# Fitting a nanobody to a LytTR-type domain

How can a binder grip a surface that mixes greasy side chains with polar, serine-rich loops? It must bury the former while replacing the hydrogen bonds that the latter make with water. Here a nanobody faces that problem on an HTH LytTR-type domain-containing protein from Runella.

Target: MNTFPSPPSTLSILRNKIRVPLSSIVRLEADKNYTYIILNDGRRLMTSRNLGSYQTELPESFVRVNKGCFLNLYYLNRRQGRQLLLSDGSVIPLARRKIKLLKSLSSSFV

Starting nanobody: QVQLQESGGGLVQAGGSLRLSCAASGNTDSIVSMGWYRQAPGKEREFVAAIIHNGSTLYADSVKGRFTISRDNAKNTVYLQMNSLKPEDTAVYYCASNGGAYWGQGTQVTVSS

Structure prediction before any mutation:
Amino acid sequence: MNTFPSPPSTLSILRNKIRVPLSSIVRLEADKNYTYIILNDGRRLMTSRNLGSYQTELPESFVRVNKGCFLNLYYLNRRQGRQLLLSDGSVIPLARRKIKLLKSLSSSFV
Amino acid sequence: QVQLQESGGGLVQAGGSLRLSCAASGNTDSIVSMGWYRQAPGKEREFVAAIIHNGSTLYADSVKGRFTISRDNAKNTVYLQMNSLKPEDTAVYYCASNGGAYWGQGTQVTVSS
């Protein structure tokens, strides 16, 4: 009996009108009550949902690294203290309380 | 610096299977993720699959259900098991780490009908 669903590979936005491949998403950023979805090709998609409402739709590769950001760990180049250098050259702050969380996800963050 | 070496590419008939390997060497303690991209002639390089140090995986829609990325217990090698191959899977497959901070030289996969 095959009752297990396949994990999602897309994130739906704009009330189901747009499906964004999860692998193309570098991070989600809060802007007041809106969320920007930052893509690996440099495009930014704005949605009318707040950042926290995405928590249950994102797979485990996405981690809330600070108050304003879910980061796709695939795009994490390295951590230098509380700065996260991403593969697109961006530098994102890591909240102090999230240091232990990232260490538990990867020993390379020692 | 990290060096990545792919292996396992080749010629296979449609419907067949192939397993790619990527071995990492050098400063491997800095590796957070490893994954695969591919590039067909005349097309842009596209994401295929990735595995994060915490074990979670990501797949492109076009390969989901057919390809499986995995990591062996030695930690510095990842595999891409490619099943139900189609002619449109023909490409040079590149191993990458940390979202493209380091790249291998590529291995050719050719799927014939």

All structures, and every gain or loss of binding, are computed rather than measured. Numbering is sequential along each chain, not by an antibody scheme. Each trial edits the parent sequence, the best nanobody so far, and is compared with it.

## Trial 1

Threonine 28 to isoleucine in CDR1 and isoleucine 51 to tyrosine in CDR2 replace binding-loop residues with no steady target contact. Computed binding goes up, and both edits are kept. Tyr51 rests against target Phe109, while Ile28 grazes target Val110. Added nonpolar contact may help, but neither edit can be credited alone.

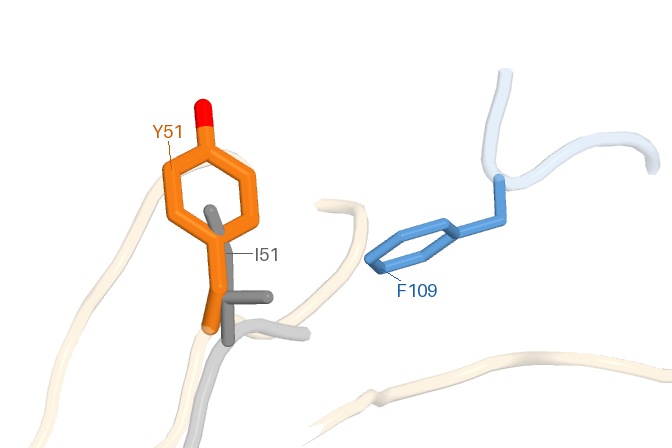
Isoleucine 51 to tyrosine beside Phe109, with the old side chain gray, the new one orange and target residues blue. The close-ups each come from a single predicted structure, whose polar contacts are dashed; the text counts only contacts that most of the models share.

## Trial 2

Histidine 53 to lysine replaces a ring lying against target Leu105 and Phe109; asparagine 54 to arginine replaces a hydrogen-bond partner of the target's Glu60 backbone. The pair is predicted to weaken binding. Lys53 bonds to the backbone of target residues 105–107 and Arg54 to target Ser104, but the Glu60 bond disappears, as does binder Ser56's bond to target Ser61. The new bonds apparently do not repay those losses.

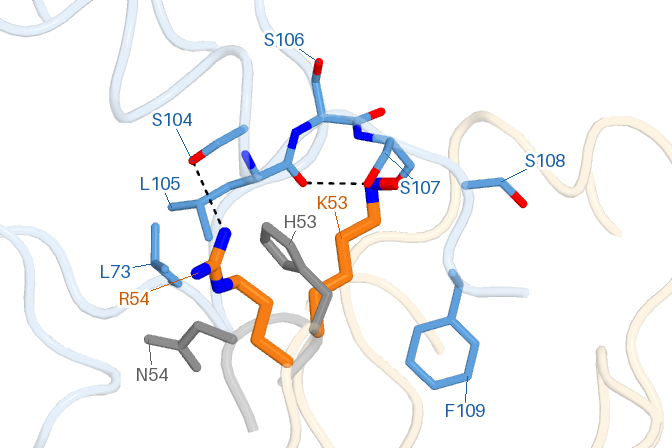
Histidine 53 to lysine and asparagine 54 to arginine, near target Ser104 through Phe109.

## Trial 3

Serine 30 to glycine alters a light contact with target Asn77, and alanine 50 to valine enlarges a residue seated against target Tyr74. Computed binding drops sharply. Gly30 loses its contact; Val50 still meets Tyr74, but binder Ser33 no longer packs there. Valine's branch may disturb the fit around that ring.

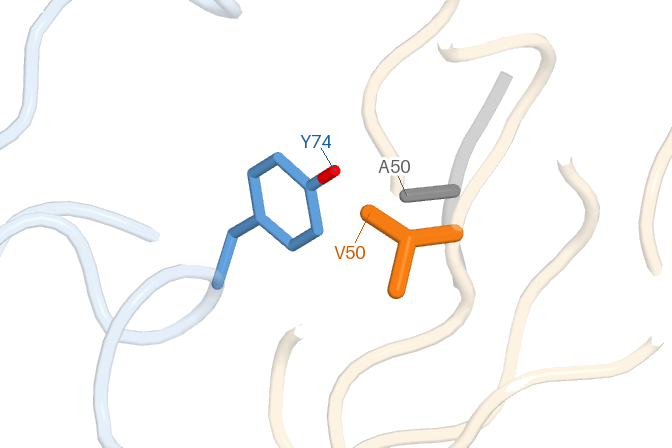
Alanine 50 to valine beside target Tyr74.

## Trial 4

Asparagine 54 to glutamine lengthens the partner of target Glu60. Glycine 99 to tyrosine changes a CDR3 residue whose backbone hydrogen-bonds to target Ser87 and the target's Tyr74 backbone. Together they are predicted to weaken binding greatly, leaving no reliable model of the complex. A side chain at 99 could obstruct the close approach of the backbones.

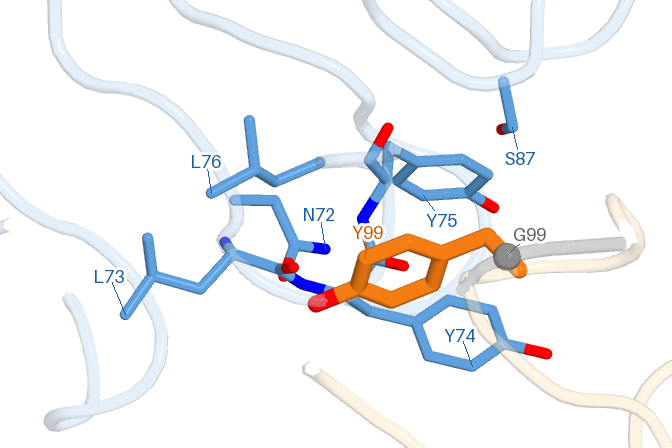
Glycine 99 to tyrosine, overlaid on the parent's pose near target Tyr74 and Ser87.

## Trial 5

Alanine 50 to phenylalanine adds bulk beside target Tyr74, while asparagine 98 to glutamate replaces a residue bonded to the target's Asn77 backbone. Computed binding falls steeply, and the nanobody's placement becomes uncertain. Crowding at 50 or loss of the amide's hydrogen-bond donor at 98 could be responsible.

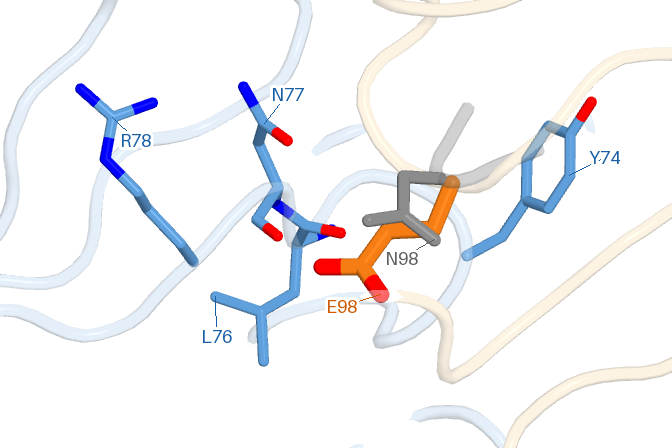
Asparagine 98 to glutamate, overlaid on the parent's pose near target Asn77.

## Trial 6

Serine 30 to arginine and serine 33 to lysine add positive charge. Ser30 brushes target Asn77; Ser33 nestles against target Tyr74 and bonds to its backbone. Predicted binding is much weaker, with no dependable pose. Lysine may be too long for Ser33's niche.

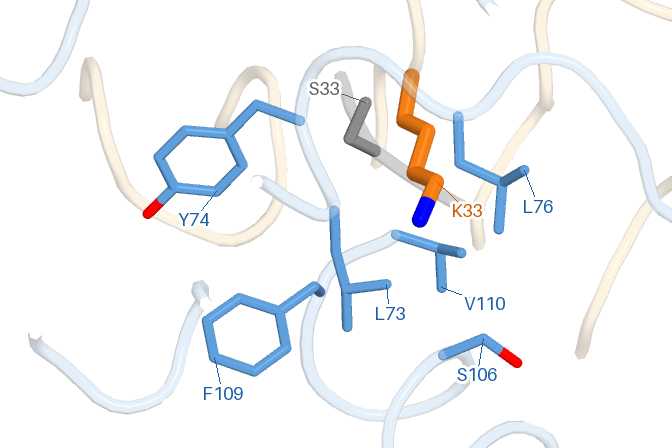
Serine 33 to lysine near target Tyr74 and Leu76.

## Trial 7

Tyrosine 51 to tryptophan enlarges the ring against target Phe109. Leucine 58 to serine shortens a side chain skimming a target patch that includes Ser23, Ser61 and Tyr74. Computed binding goes far down. Trp51 keeps the Phe109 contact, but Ser58 only grazes Ser23, suggesting that leucine's light contacts matter collectively.

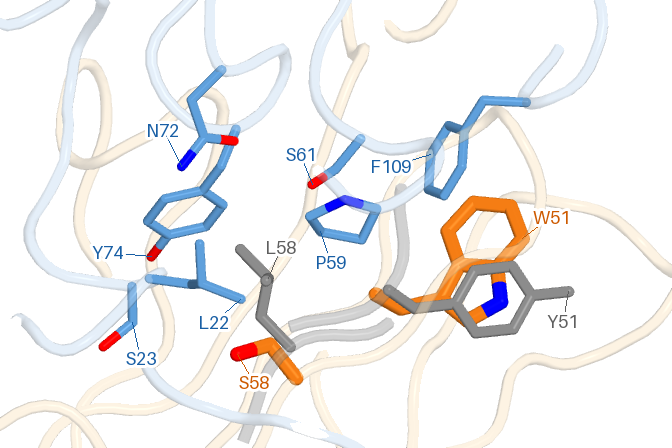
Leucine 58 to serine and tyrosine 51 to tryptophan, with target Ser23, Ser61 and Phe109.

## Trial 8

Tyrosine 51 to tryptophan, beside target Phe109, now accompanies glycine 99 to serine, at the bonds to target Tyr74 and Ser87. The combination is predicted to weaken binding severely, and no clear arrangement emerges. Even serine may be too large at 99, though tryptophan could share the blame.

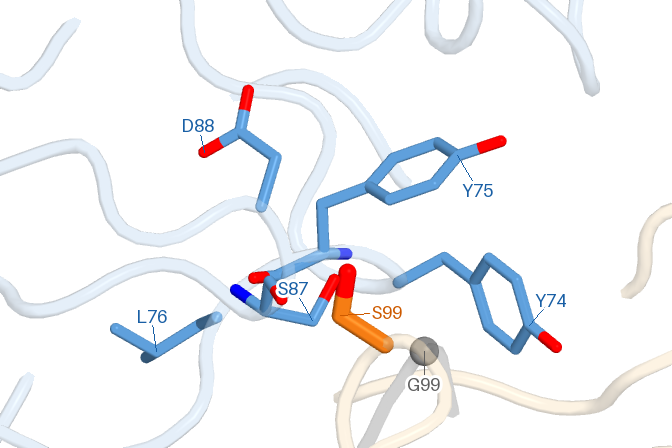
Glycine 99 to serine, overlaid on the parent's pose near target Tyr74 and Ser87.

## Trial 9

Aspartate 29 to tyrosine changes a residue brushing target Ser106 and Ser107, and tyrosine 51 to histidine shrinks the ring against target Phe109. Computed binding plunges. The complex cannot be modelled confidently, so contacts do not explain the loss.

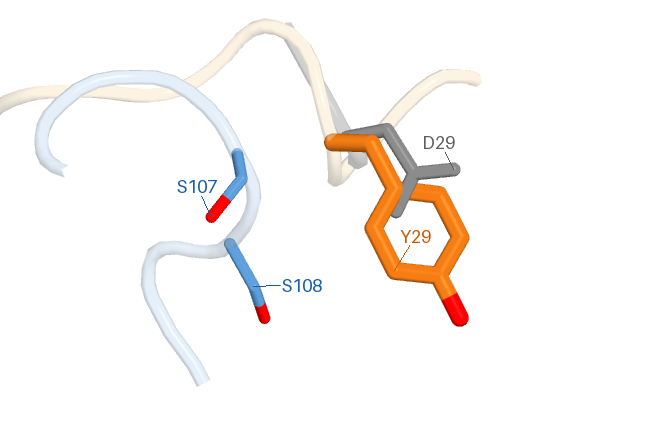
Aspartate 29 to tyrosine, overlaid on the parent's pose near target Ser107 and Ser108.

## Trial 10

Valine 32 to proline alters a contact with target Leu76; glycine 99 to aspartate puts charge at the bonds to target Tyr74 and Ser87. Predicted binding weakens greatly, without a trustworthy pose. Proline may distort CDR1, or aspartate may lack room.

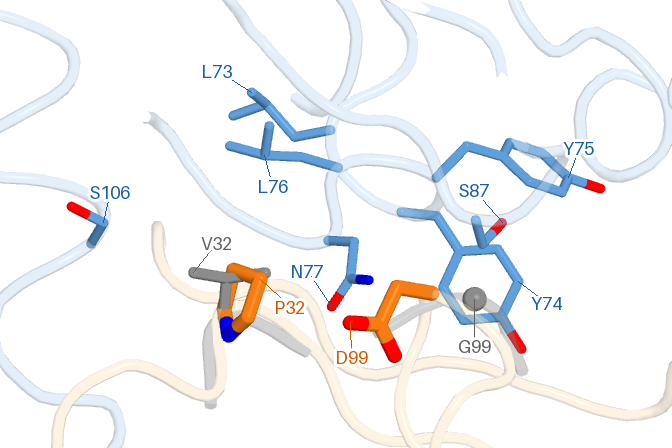
Glycine 99 to aspartate and valine 32 to proline, overlaid on the parent's pose near target Tyr74, Leu76 and Ser87.

## Trial 11

Histidine 53 to tyrosine, alone, changes the ring against target Leu105 and Phe109. It is predicted to strengthen binding and joins the parent sequence. Tyr53 keeps both contacts, reaches target Ser106 and bonds through its backbone to target Ser108, although binder Val78 loses its packing with Phe109. The larger ring probably covers this stretch better.

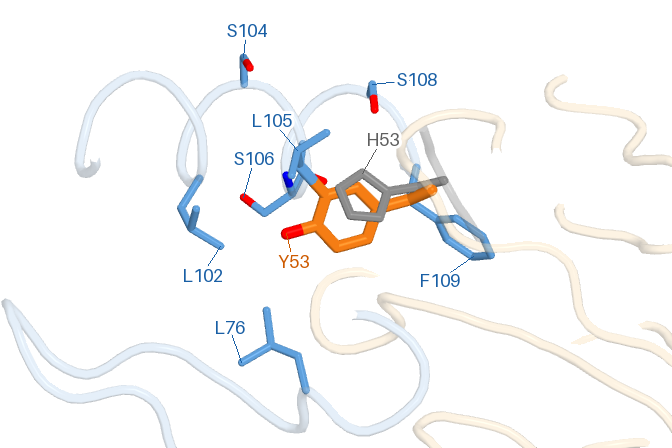
Histidine 53 to tyrosine among target Leu105, Ser106, Ser108 and Phe109.

## Trial 12

Glycine 99 to isoleucine, also alone, adds a branched side chain where the backbone bonds to target Tyr74 and Ser87. Computed binding goes down drastically, and the pose is unresolved. This isolates position 99: it likely needs glycine's small size or backbone freedom, consistent with the tyrosine, serine and aspartate variants.

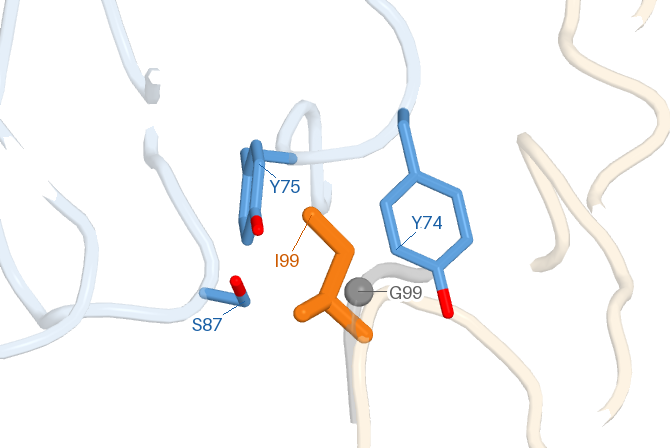
Glycine 99 to isoleucine, overlaid on the parent's pose near target Tyr74 and Ser87.

## Trial 13

Tyrosine 51 to threonine and alanine 96 to phenylalanine change residues that now just graze target Phe109 and Tyr74, respectively. A large fall in computed binding follows. Thr51 loses contact, while Phe96 presses against Tyr74. Binder Leu58 loses packing with target Ser61, and binder Arg71 and Asn98 lose bonds to target Phe109 and Asn77. The added ring may nudge the interface out of register.

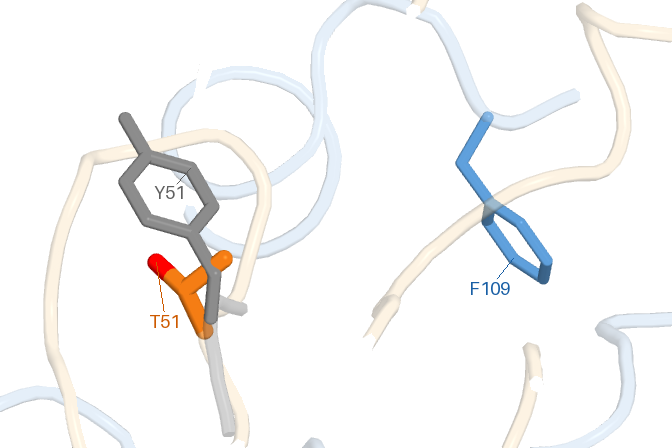
Tyrosine 51 to threonine beside target Phe109.

## Trial 14

Serine 33 to glutamate replaces a partner of the target's Tyr74 backbone, and alanine 101 to phenylalanine enlarges a residue brushing target Asn77. These edits are predicted to weaken binding sharply, yielding no credible complex. As with lysine, position 33 may not accommodate a long, charged side chain, though neither is tested alone.

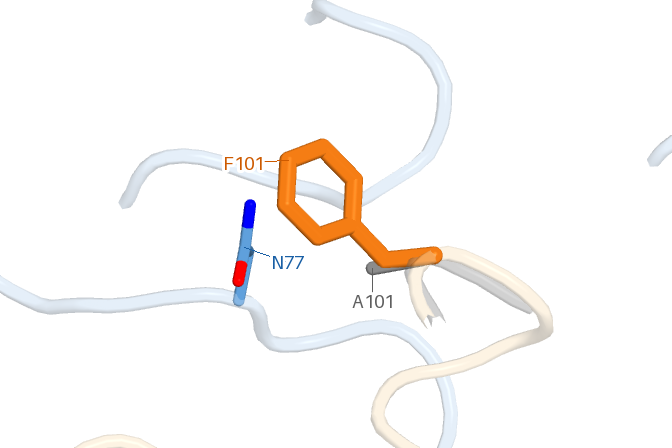
Alanine 101 to phenylalanine, overlaid on the parent's pose near target Asn77.

## Trial 15

Asparagine 54 to histidine and serine 56 to leucine replace residues bonded to the target backbone at Glu60 and Ser61. Computed binding goes down. His54 contacts target Leu105 and Ser108, and Leu56 stays against Glu60 and Ser61, but both original bonds vanish, along with binder Leu58's packing on Ser61. As in trial 2, contacts elsewhere seem a poor substitute.

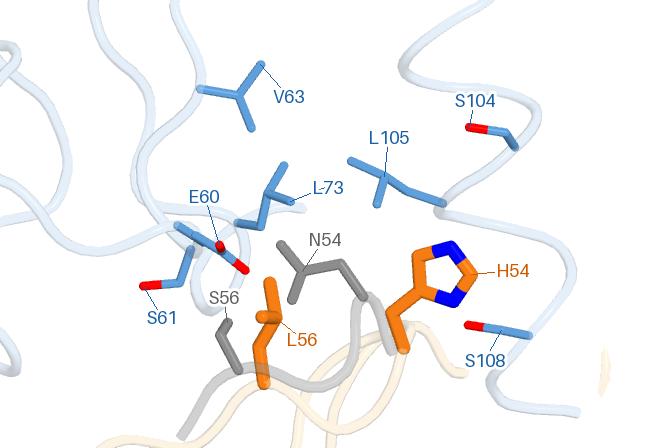
Asparagine 54 to histidine and serine 56 to leucine, with target Glu60, Ser61 and Leu105.

## Trial 16

Leucine 58 to histidine changes a residue resting on target Ser61; glycine 100 to alanine changes one skimming target Tyr74. Predicted binding weakens. His58 gains a hydrogen bond to Ser61 and Ala100 still skims Tyr74, but binder Tyr37 and Phe47 stop packing against Tyr74, and binder Arg71 loses its bond to target Phe109. Those framework losses probably outweigh the gain.

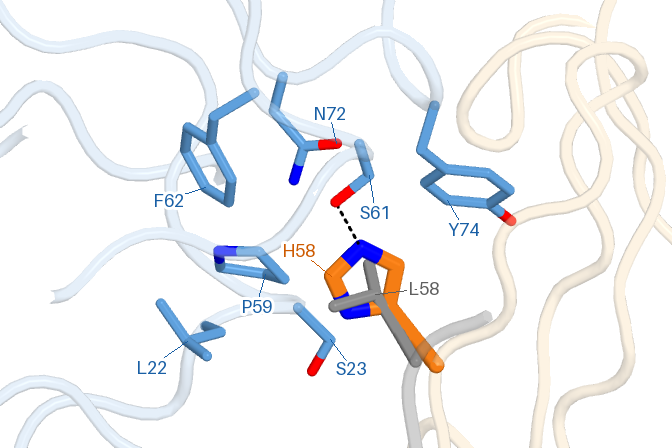
Leucine 58 to histidine near target Ser61 and Tyr74.

## Trial 17

Valine 32 to isoleucine extends a side chain against target Leu76, and tyrosine 51 to glycine removes a ring grazing target Phe109. Computed binding goes up, and both edits are kept. Ile32 now also reaches target Asn77, Gly51 still brushes Phe109, and binder Val78 regains its packing there. Removing the ring may let Phe109 settle against the framework, though Ile32 could equally explain the gain.

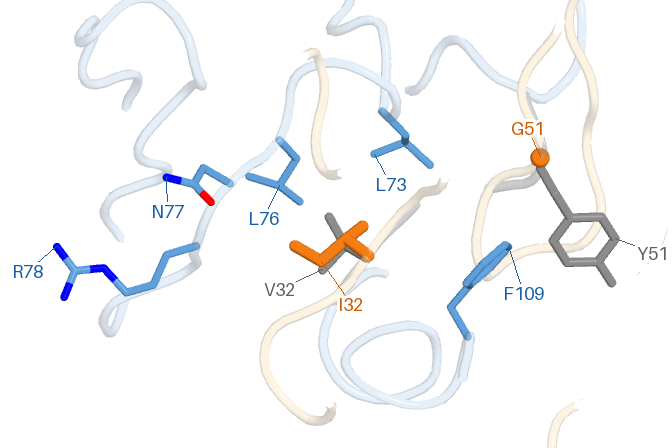
Valine 32 to isoleucine and tyrosine 51 to glycine, with target Leu76, Asn77 and Phe109.

## What this target wants from a binder

Trial 17 gives the best design, carrying Ile28, Ile32, Gly51 and Tyr53, with a confidently modelled interface and far stronger predicted binding than the start.

Final nanobody: QVQLQESGGGLVQAGGSLRLSCAASGNIDSIISMGWYRQAPGKEREFVAAGIYNGSTLYADSVKGRFTISRDNAKNTVYLQMNSLKPEDTAVYYCASNGGAYWGQGTQVTVSS

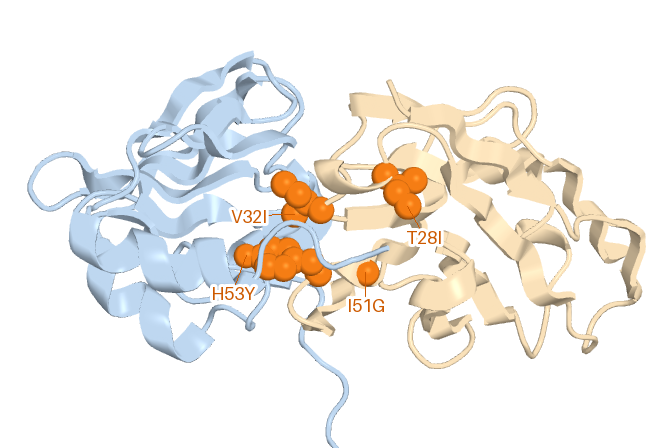
The final complex, with the target pale blue, the binder pale orange and changed side chains as orange spheres.

The predictions favor a snug seat for target Tyr74, built from the binder's aromatic Tyr37 and Phe47 and small Ser33, Ala50 and Gly99. Among these, the evidence for glycine is most direct. They also favor short polar side chains that can hydrogen-bond to target backbone, namely binder Asn54, Ser56 and Asn98, with leucine at 58 against target Ser61.

Toward target Leu105 and Phe109, tyrosine is favored at binder position 53, while 51 needs no ring, at least alongside Ile32, which covers target Leu76 and Asn77. The predictions argue against adding bulk or charge around target Tyr74, and against trading established backbone bonds or framework packing for new contacts.